Scientist: The target is an SseB protein N-terminal domain-containing protein from Gemmatimonadota.

Target sequence: MLVTRHLSEHSLRGDRAQQLLRFLLEHGADEFSITVMSLLDTPAPFADAFEDELAPYERPVAARRVVTTVETVDVKRPVRLWTFSEASLARLLSFVDTGLLHWPAGPDGWLEDLAIYRHGDLVLGLLSHEREGVLRLTPQEHVDVAALDIPSEPTSTWLDD

Starting minibinder: GRIYLPEVFEENPEVKELAKKEAKKIYKKLKDSGILEKLTNYELRNILRSVAMDVVYEYFYEN

In silico complex, binder last:
């Protein structure tokens, strides 16, 4: 049974963010998704580098639960997926600047809305433009995350399993 | 359901092109007014994302 809790930007920056990702990996998370946005048709070397470096880990598109809007609704949509592993996490972290919500990029070709999955279940879902996210773990896993000094809050707008 | 931009753009190339057209127009206005150089990349991305969302909403609900 997964319980959903809210994460503010405080828990999604610096060492906390890296510890959270490693916690998820250690607890069986095996896929991630991220959106590459391009609206200006200008050169996007950051996005190109990401796509090139992560290409070995890319998997077929599949339906997964996503965080879709300012009013969070847990629906399944086709998403691009990458294997989440020690190797791909190291590649992913090489693109992170200050946190999981703000990825260094030019005015076009940016990354947003990182999501982490465990056996097809959404365990971390971010709304980059809202500077927030949700963490979906067992009650004991939430206790263990809190012990790592990664705070979260109850939420009334997200469905539990 | 809620709007998920990657899916909308994949299924509706004409909506994607309209969103890009409007995004370029807003970008040019920001550049010409001198506001662009005062924005962080994060602020700019949020403006462009909001423009894209408005285009999608208007296309499907207000044509």
């Amino acid at each position: 049974m997964l319980v959903t809790r809210h994460l503010s930007e405080h828990s999604l920056r610096g060492d906390r963010a890296q510890q959270l990702l490693r916690f998820l990996l250690e607890h069986g998370a095996d896929e991630f998704s991220i959106t590459v946005m391009s609206l200006l048709d200008t050169p996007a070397p950051f996005a190109d580098a990401f796509e090139d470096e992560l290409a070995p880990y890319e998997r077929p598109v599949a339906a997964r639960r996503v965080v879709t809007t300012v009013e969070t609704v847990d629906v399944k949509r086709p998403v691009r997926l990458w294997t989440f592993s020690e190797a791909s996490l190291a590649r992913l972290l090489s693109f992170v600047d200050t946190g999981l919500l703000h990825w260094p990029a030019g005015p076009d070709g940016w990354l947003e809305d990182l999501a982490i999955y465990r056996h097809g279940d959404l365990v971390l879902g971010l709304l980059s433009h809202e500077r927030e996210g949700v963490l979906r773990l067992t009650p004991q896993e939430h206790v263990d995350v809190a012990a790592l000094d990664i705070p979260s809050e109850p939420t009334s707008t997200w469905l539990d399993d | 359901g809620r709007i998920y931009l990657p899916e909308v753009f994949e299924e509706n190339p004409e909506v994607k092109e309209l969103a890009k057209k409007e995004a370029k127009k807003i970008y040019k206005k920001l550049k010409d007014s001198g506001i662009l150089e005062k924005l962080t990349n994060y602020e700019l991305r949020n403006i462009l994302r909001s423009v894209a969302m408005d285009v999608v909403y208007e296309y499907f609900y207000e044509n």

All structures here are predicted, and every binding outcome is computed from them rather than measured. How does N41Q/L48P/A52V fare?

Colleague: It scores far below the starting design. In the binder's third helix, N41 hydrogen-bonds to the backbone of target A105, L48 rests against target L40 and W110, and A52 meets target L39. The variant cannot be placed reliably. Proline may break that helix, though its effect is not isolated.

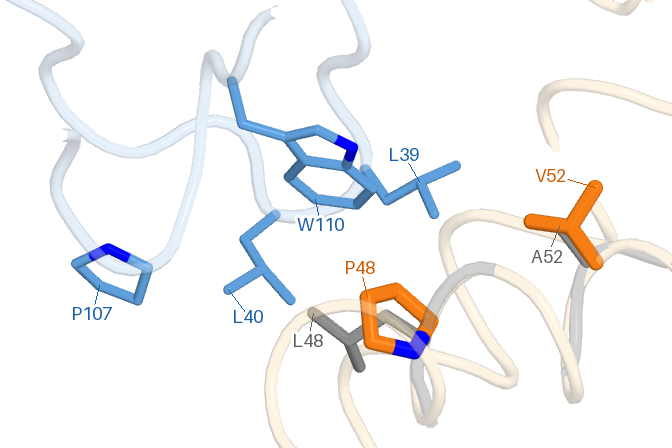
L48P and A52V near target L39, L40 and W110, with old side chains gray, new ones orange and target residues blue. Dashes in these pictures mark polar contacts in a single prediction; the description keeps to bonds found in a majority of the models.

Scientist: What about E7W/K24Y/R49S?

Colleague: Predicted affinity is far lower. Each helix gives up a charge pairing: E7 with target R77, K24 with target D41, and R49 with target E112 and D113. Neutral replacements cannot form these salt bridges, which may be why no clear binding mode emerges.

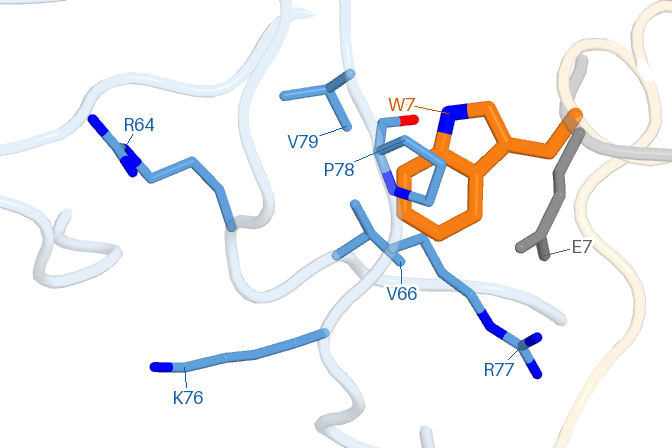
E7W near target V66, R77 and V79.

Scientist: And F9P alone?

Colleague: It is expected to be a much weaker binder, with uncertain placement. F9 lays its ring against target L39. Proline probably sacrifices that hydrophobic contact and distorts the first helix.

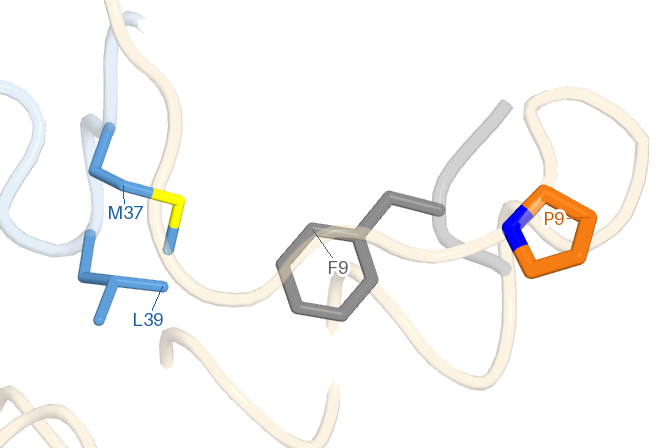
F9P beside target M37 and L39.

Scientist: What does N41D/Y42F/S50L/V55A do?

Colleague: It scores far below the start and has no dependable pose. Y42 hydrogen-bonds to target R131 and the backbone of target S128, and phenylalanine lacks its hydroxyl. N41D adds a charge near target A105, while S50 and V55 have no lasting target contacts. Any of the four could contribute.

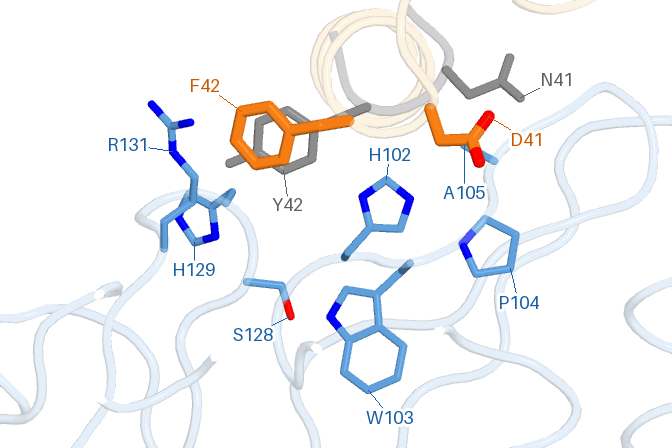
Y42F and N41D near target H102, A105, S128 and R131.

Scientist: How about R2K/K24M/Y42E/L44Q?

Colleague: Predicted affinity is much lower. Originally, R2 meets target E71 and V73, K24 pairs with target D41, Y42 leans on target H102, and L44 touches target P107. Losing a salt bridge and making two largely nonpolar contacts polar could hurt, but the new arrangement is unresolved.

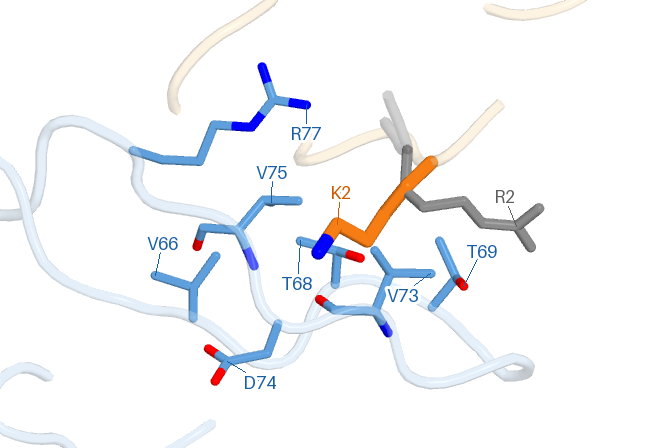
R2K near target T68, T69 and V73.

Scientist: What happens with K16R/K20H/E43D?

Colleague: It scores above the start and becomes the running best. In the second helix, K16 has no regular partner, whereas R16 reaches target L39 and L40 and forms a salt bridge with target D41. H20 gives up lysine's bridge to that aspartate but hydrogen-bonds to target D108. Position 43 stays out of contact. The binder also shifts, bringing P6 and F9 against target M37 and drawing Y4 off target V66 and V79, so the gain may reflect the whole rearrangement.

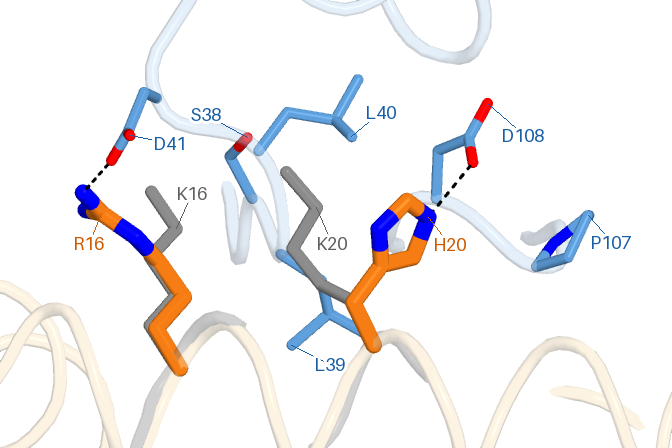
K20H and K16R with target L39, L40, D41 and D108.

Scientist: And R16K/H20K/N41D/N46G?

Colleague: That scores far below the running best, without a trustworthy placement. It removes the arginine and histidine that meet target L39 and L40, and puts a charge beside target W103. N46 only grazes target H129, but glycine there could loosen the third helix.

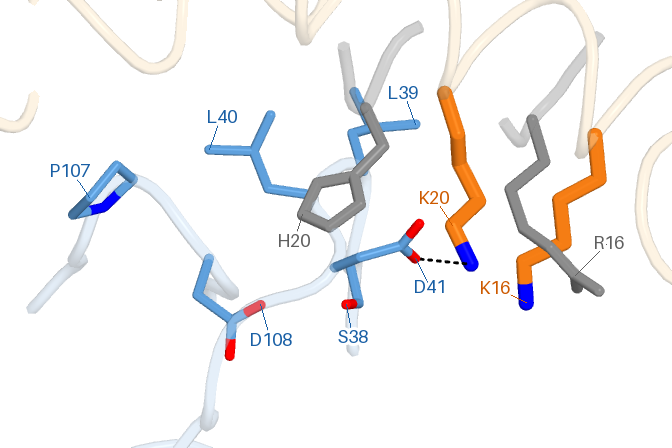
H20K and R16K near target L39, L40, D41 and D108.

Scientist: Where does Y4D/R16Q/Y27W land?

Colleague: Its predicted affinity is far lower. D4 loses tyrosine's contact with target R77, and Q16 retains only target L40. W27 spreads from target P107 onto A105 and G106, but the binder moves, parting L5 and P6 from target M37 and breaking E7's bridge to target R77. The larger ring apparently cannot compensate.

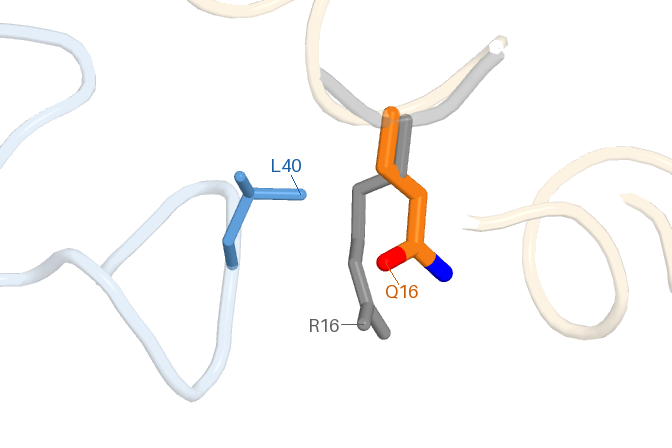
R16Q beside target L40.

Scientist: What about K24V?

Colleague: It is expected to be a stronger binder and becomes the running best. Lysine and valine both just brush target P107 from the second helix, so the contacts do not explain the gain.

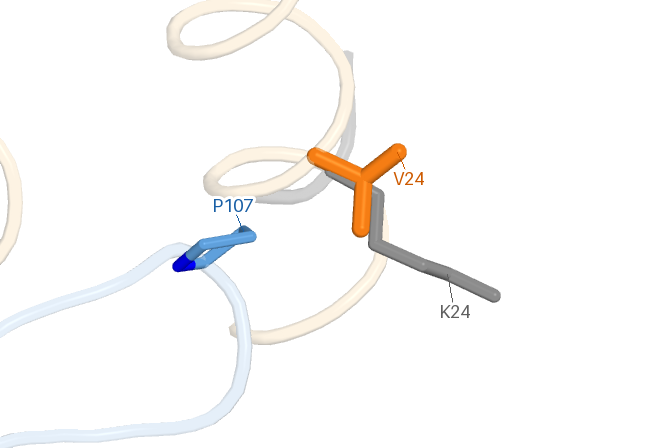
K24V beside target P107.

Scientist: And N41D by itself?

Colleague: Predicted affinity is lower. Both residues lie against target W103. Since their shapes are similar, the added negative charge is the likely problem.

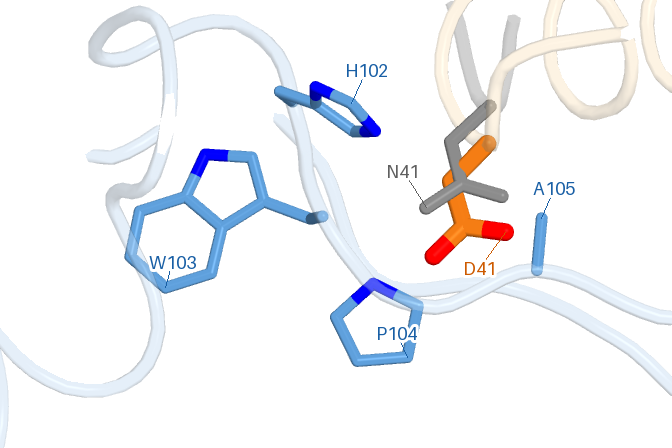
N41D near target H102, W103 and A105.

Scientist: How does Y4F/Y42F/R45S compare?

Colleague: It scores below the running best. Both phenylalanines keep their neighbors, but F42 loses the hydrogen bond to target R131. S45 still touches target W110, yet lacks arginine's bridge to target E112 and its hydrogen bonds to the target backbone at L101 and S128. These polar losses plausibly account for the drop.

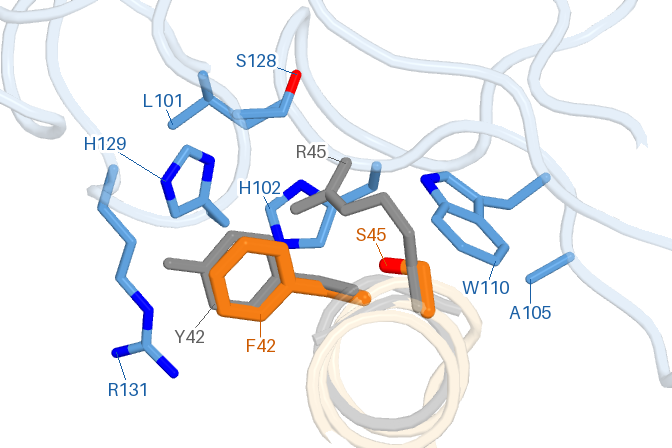
Y42F and R45S with target L101, W110, S128 and R131.

Scientist: What does Y4D do alone?

Colleague: It is expected to be a far weaker binder, with no reliable pose. Y4, in the binder's opening loop, lies against target R77. Although aspartate could pair with arginine, this site seems to prefer a broad ring.

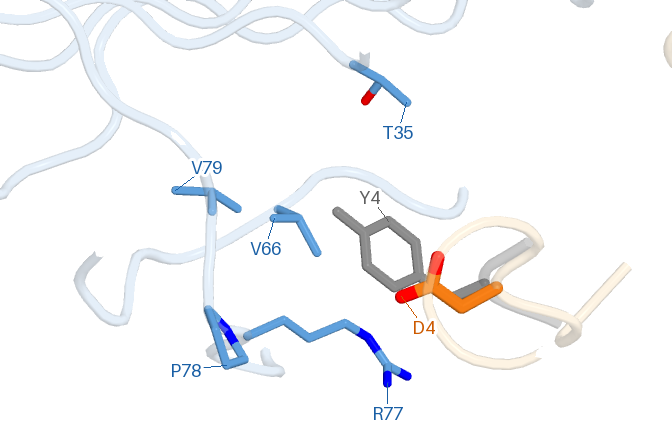
Y4D near target V66, R77 and V79.

Scientist: And Y4Q/Y27D/R45V?

Colleague: Predicted affinity is much lower, and the binder sits differently. Q4 leaves target R77, while D27 offers a charge to nonpolar target P107. V45 keeps target W110 but none of arginine's polar bonds. Their separate costs are unclear.

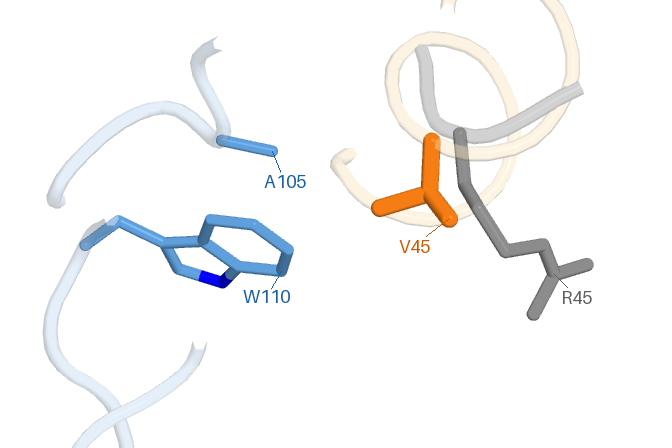
R45V near target A105 and W110.

Scientist: What about Y27L?

Colleague: It scores far below the running best and cannot be positioned with confidence. Y27 rests on target P107. Aromatic rings often stack well on proline, so hydrophobicity alone may not suffice here.

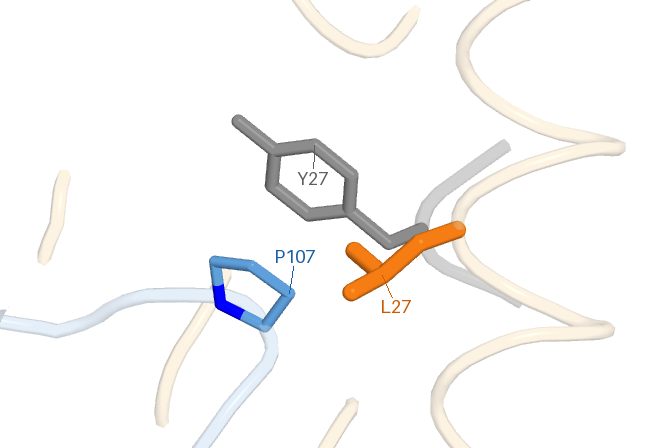
Y27L beside target P107.

Scientist: How does P6E/F9N/R49K fare?

Colleague: Predicted affinity is far lower, and the new contacts are uncertain. P6 and F9 cover target M37, with F9 also on target L39, a greasy patch that probably suits polar replacements poorly. Lysine keeps R49's charge for target E112 but may not reproduce its fit against target W110 and H129.

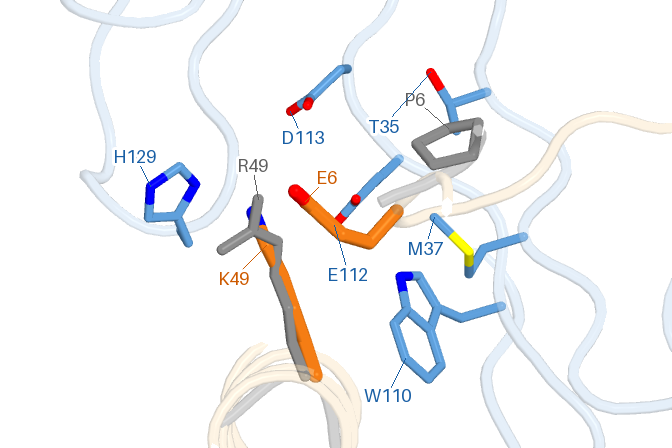
R49K and P6E near target M37, W110, E112 and H129.

Scientist: And Y4I/R16F/R49I?

Colleague: This variant is expected to be a much weaker binder. It removes the ring beside target R77, the arginine along target L39 to D41, and R49's bridge to target E112. No convincing pose results, suggesting that these hydrophobic residues together are poor substitutes.

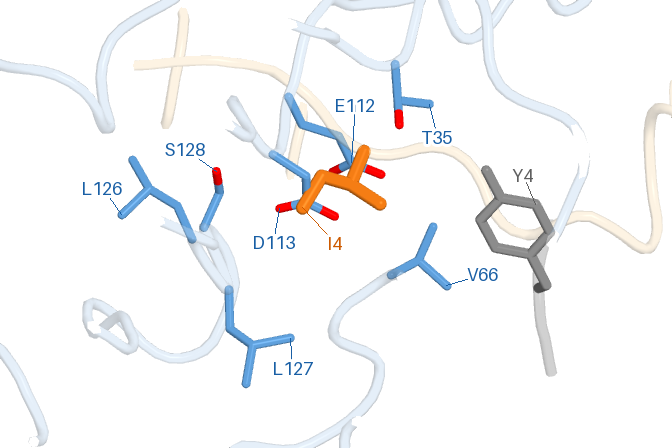
Y4I with target T35, V66, E112 and D113.

Scientist: What happens with R2H/E7F/F9Y?

Colleague: It scores far below the running best, with its placement unresolved. R2 only skims target T68, T69 and T72. Likelier causes are the loss of E7's bridge to target R77 or the new hydroxyl near target M37 and L39.

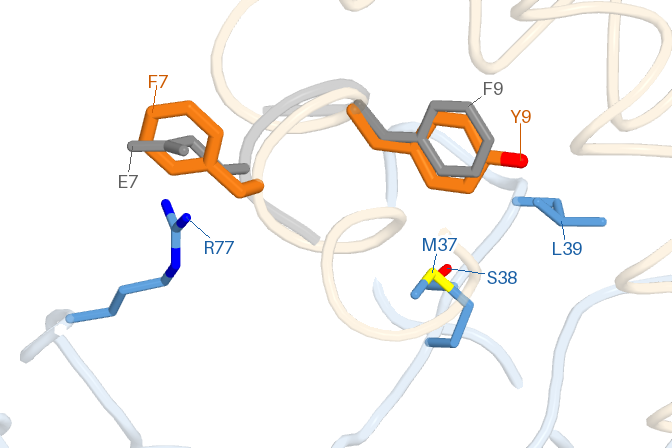
F9Y and E7F near target M37, L39 and R77.

Scientist: How about Y4W/I26E/Y42A/N46D?

Colleague: Predicted affinity is higher, making this the running best. W4 keeps target R77 and adds target T68. A42 surrenders some of tyrosine's packing but still meets target H102 and uses its backbone to hydrogen-bond to target R131. Where N46 only brushes target S128 and H129, D46 forms a salt bridge with target R131, as does the inherited D43. Those acids may offset R45 losing its bridge to target E112 and sitting near the positive target R131. Position 26 makes no lasting contact either way, and no single mutation can take the credit.

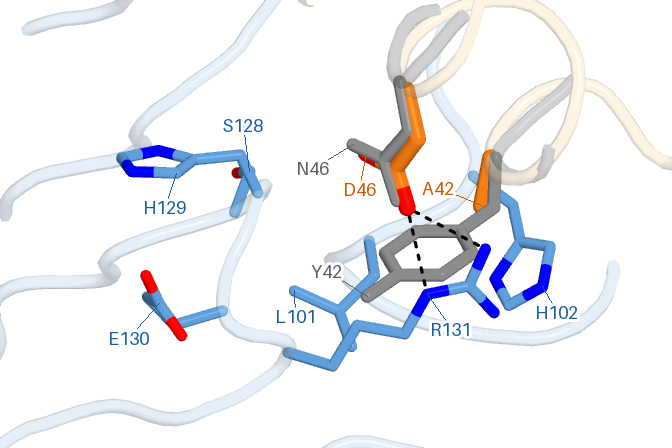
Y42A and N46D with target H102, H129 and R131.

Scientist: And G1R/W4S/N41S/A42Y?

Colleague: It scores far below the running best. Position 1 stays unengaged, S4 hardly reaches target R77, and S41 only grazes target H102 and W103. Y42 hydrogen-bonds to target R131 and the S128 backbone, and R45 regains target E112, but the packing lost at positions 4 and 41 may outweigh that.

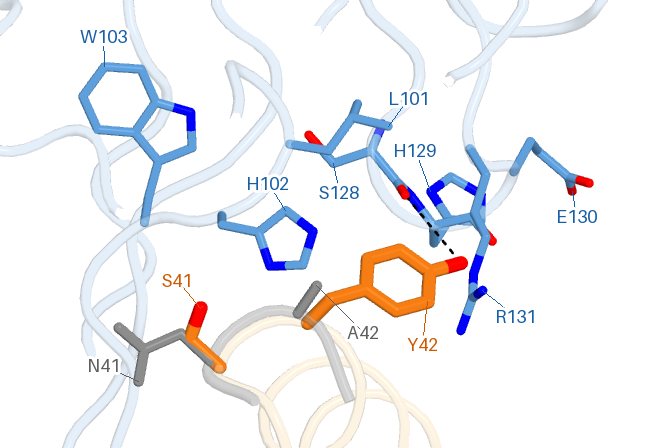
A42Y and N41S near target H102, W103, S128 and R131.

Scientist: Which design is best overall?

Colleague: The one carrying Y4W/K16R/K20H/K24V/I26E/Y42A/E43D/N46D. It is expected to be a far stronger binder than the start, and its interface is modelled with confidence.

Final sequence: GRIWLPEVFEENPEVRELAHKEAVKEYKKLKDSGILEKLTNADLRDILRSVAMDVVYEYFYEN

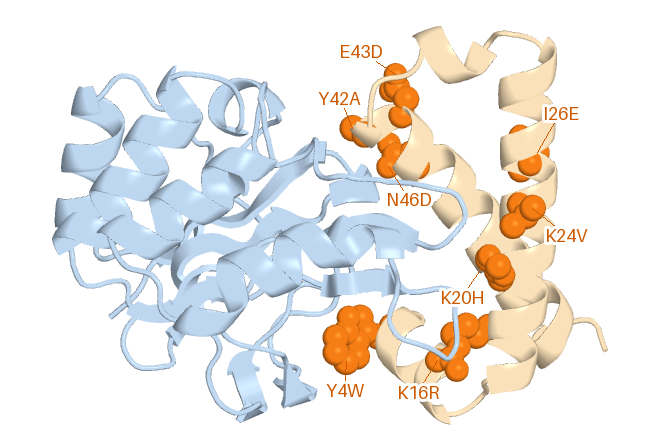
The final complex, with the target pale blue, the binder pale orange and side chains that differ from the start as orange spheres.

Scientist: What does this target want from a binder?

Colleague: The predictions favor aromatic rings at binder position 4 against target R77, at 27 against target P107, and at 9, which joins L5 and P6 around target M37. They also favor neutral N41 beside target W103, and valine over lysine at 24.

Other preferences are less certain because they come from combined mutations. These are R16 and H20 along target L39 and L40, E7 opposite target R77, and R45, L48 and R49 around target W110, with R49 bridging to target E112. Near target R131, the favored set is a small residue at 42 with acids at 43 and 46.

The predictions argue against new prolines in the helices, aspartate at 4 or 41, leucine at 27, and stripping away the interface arginines.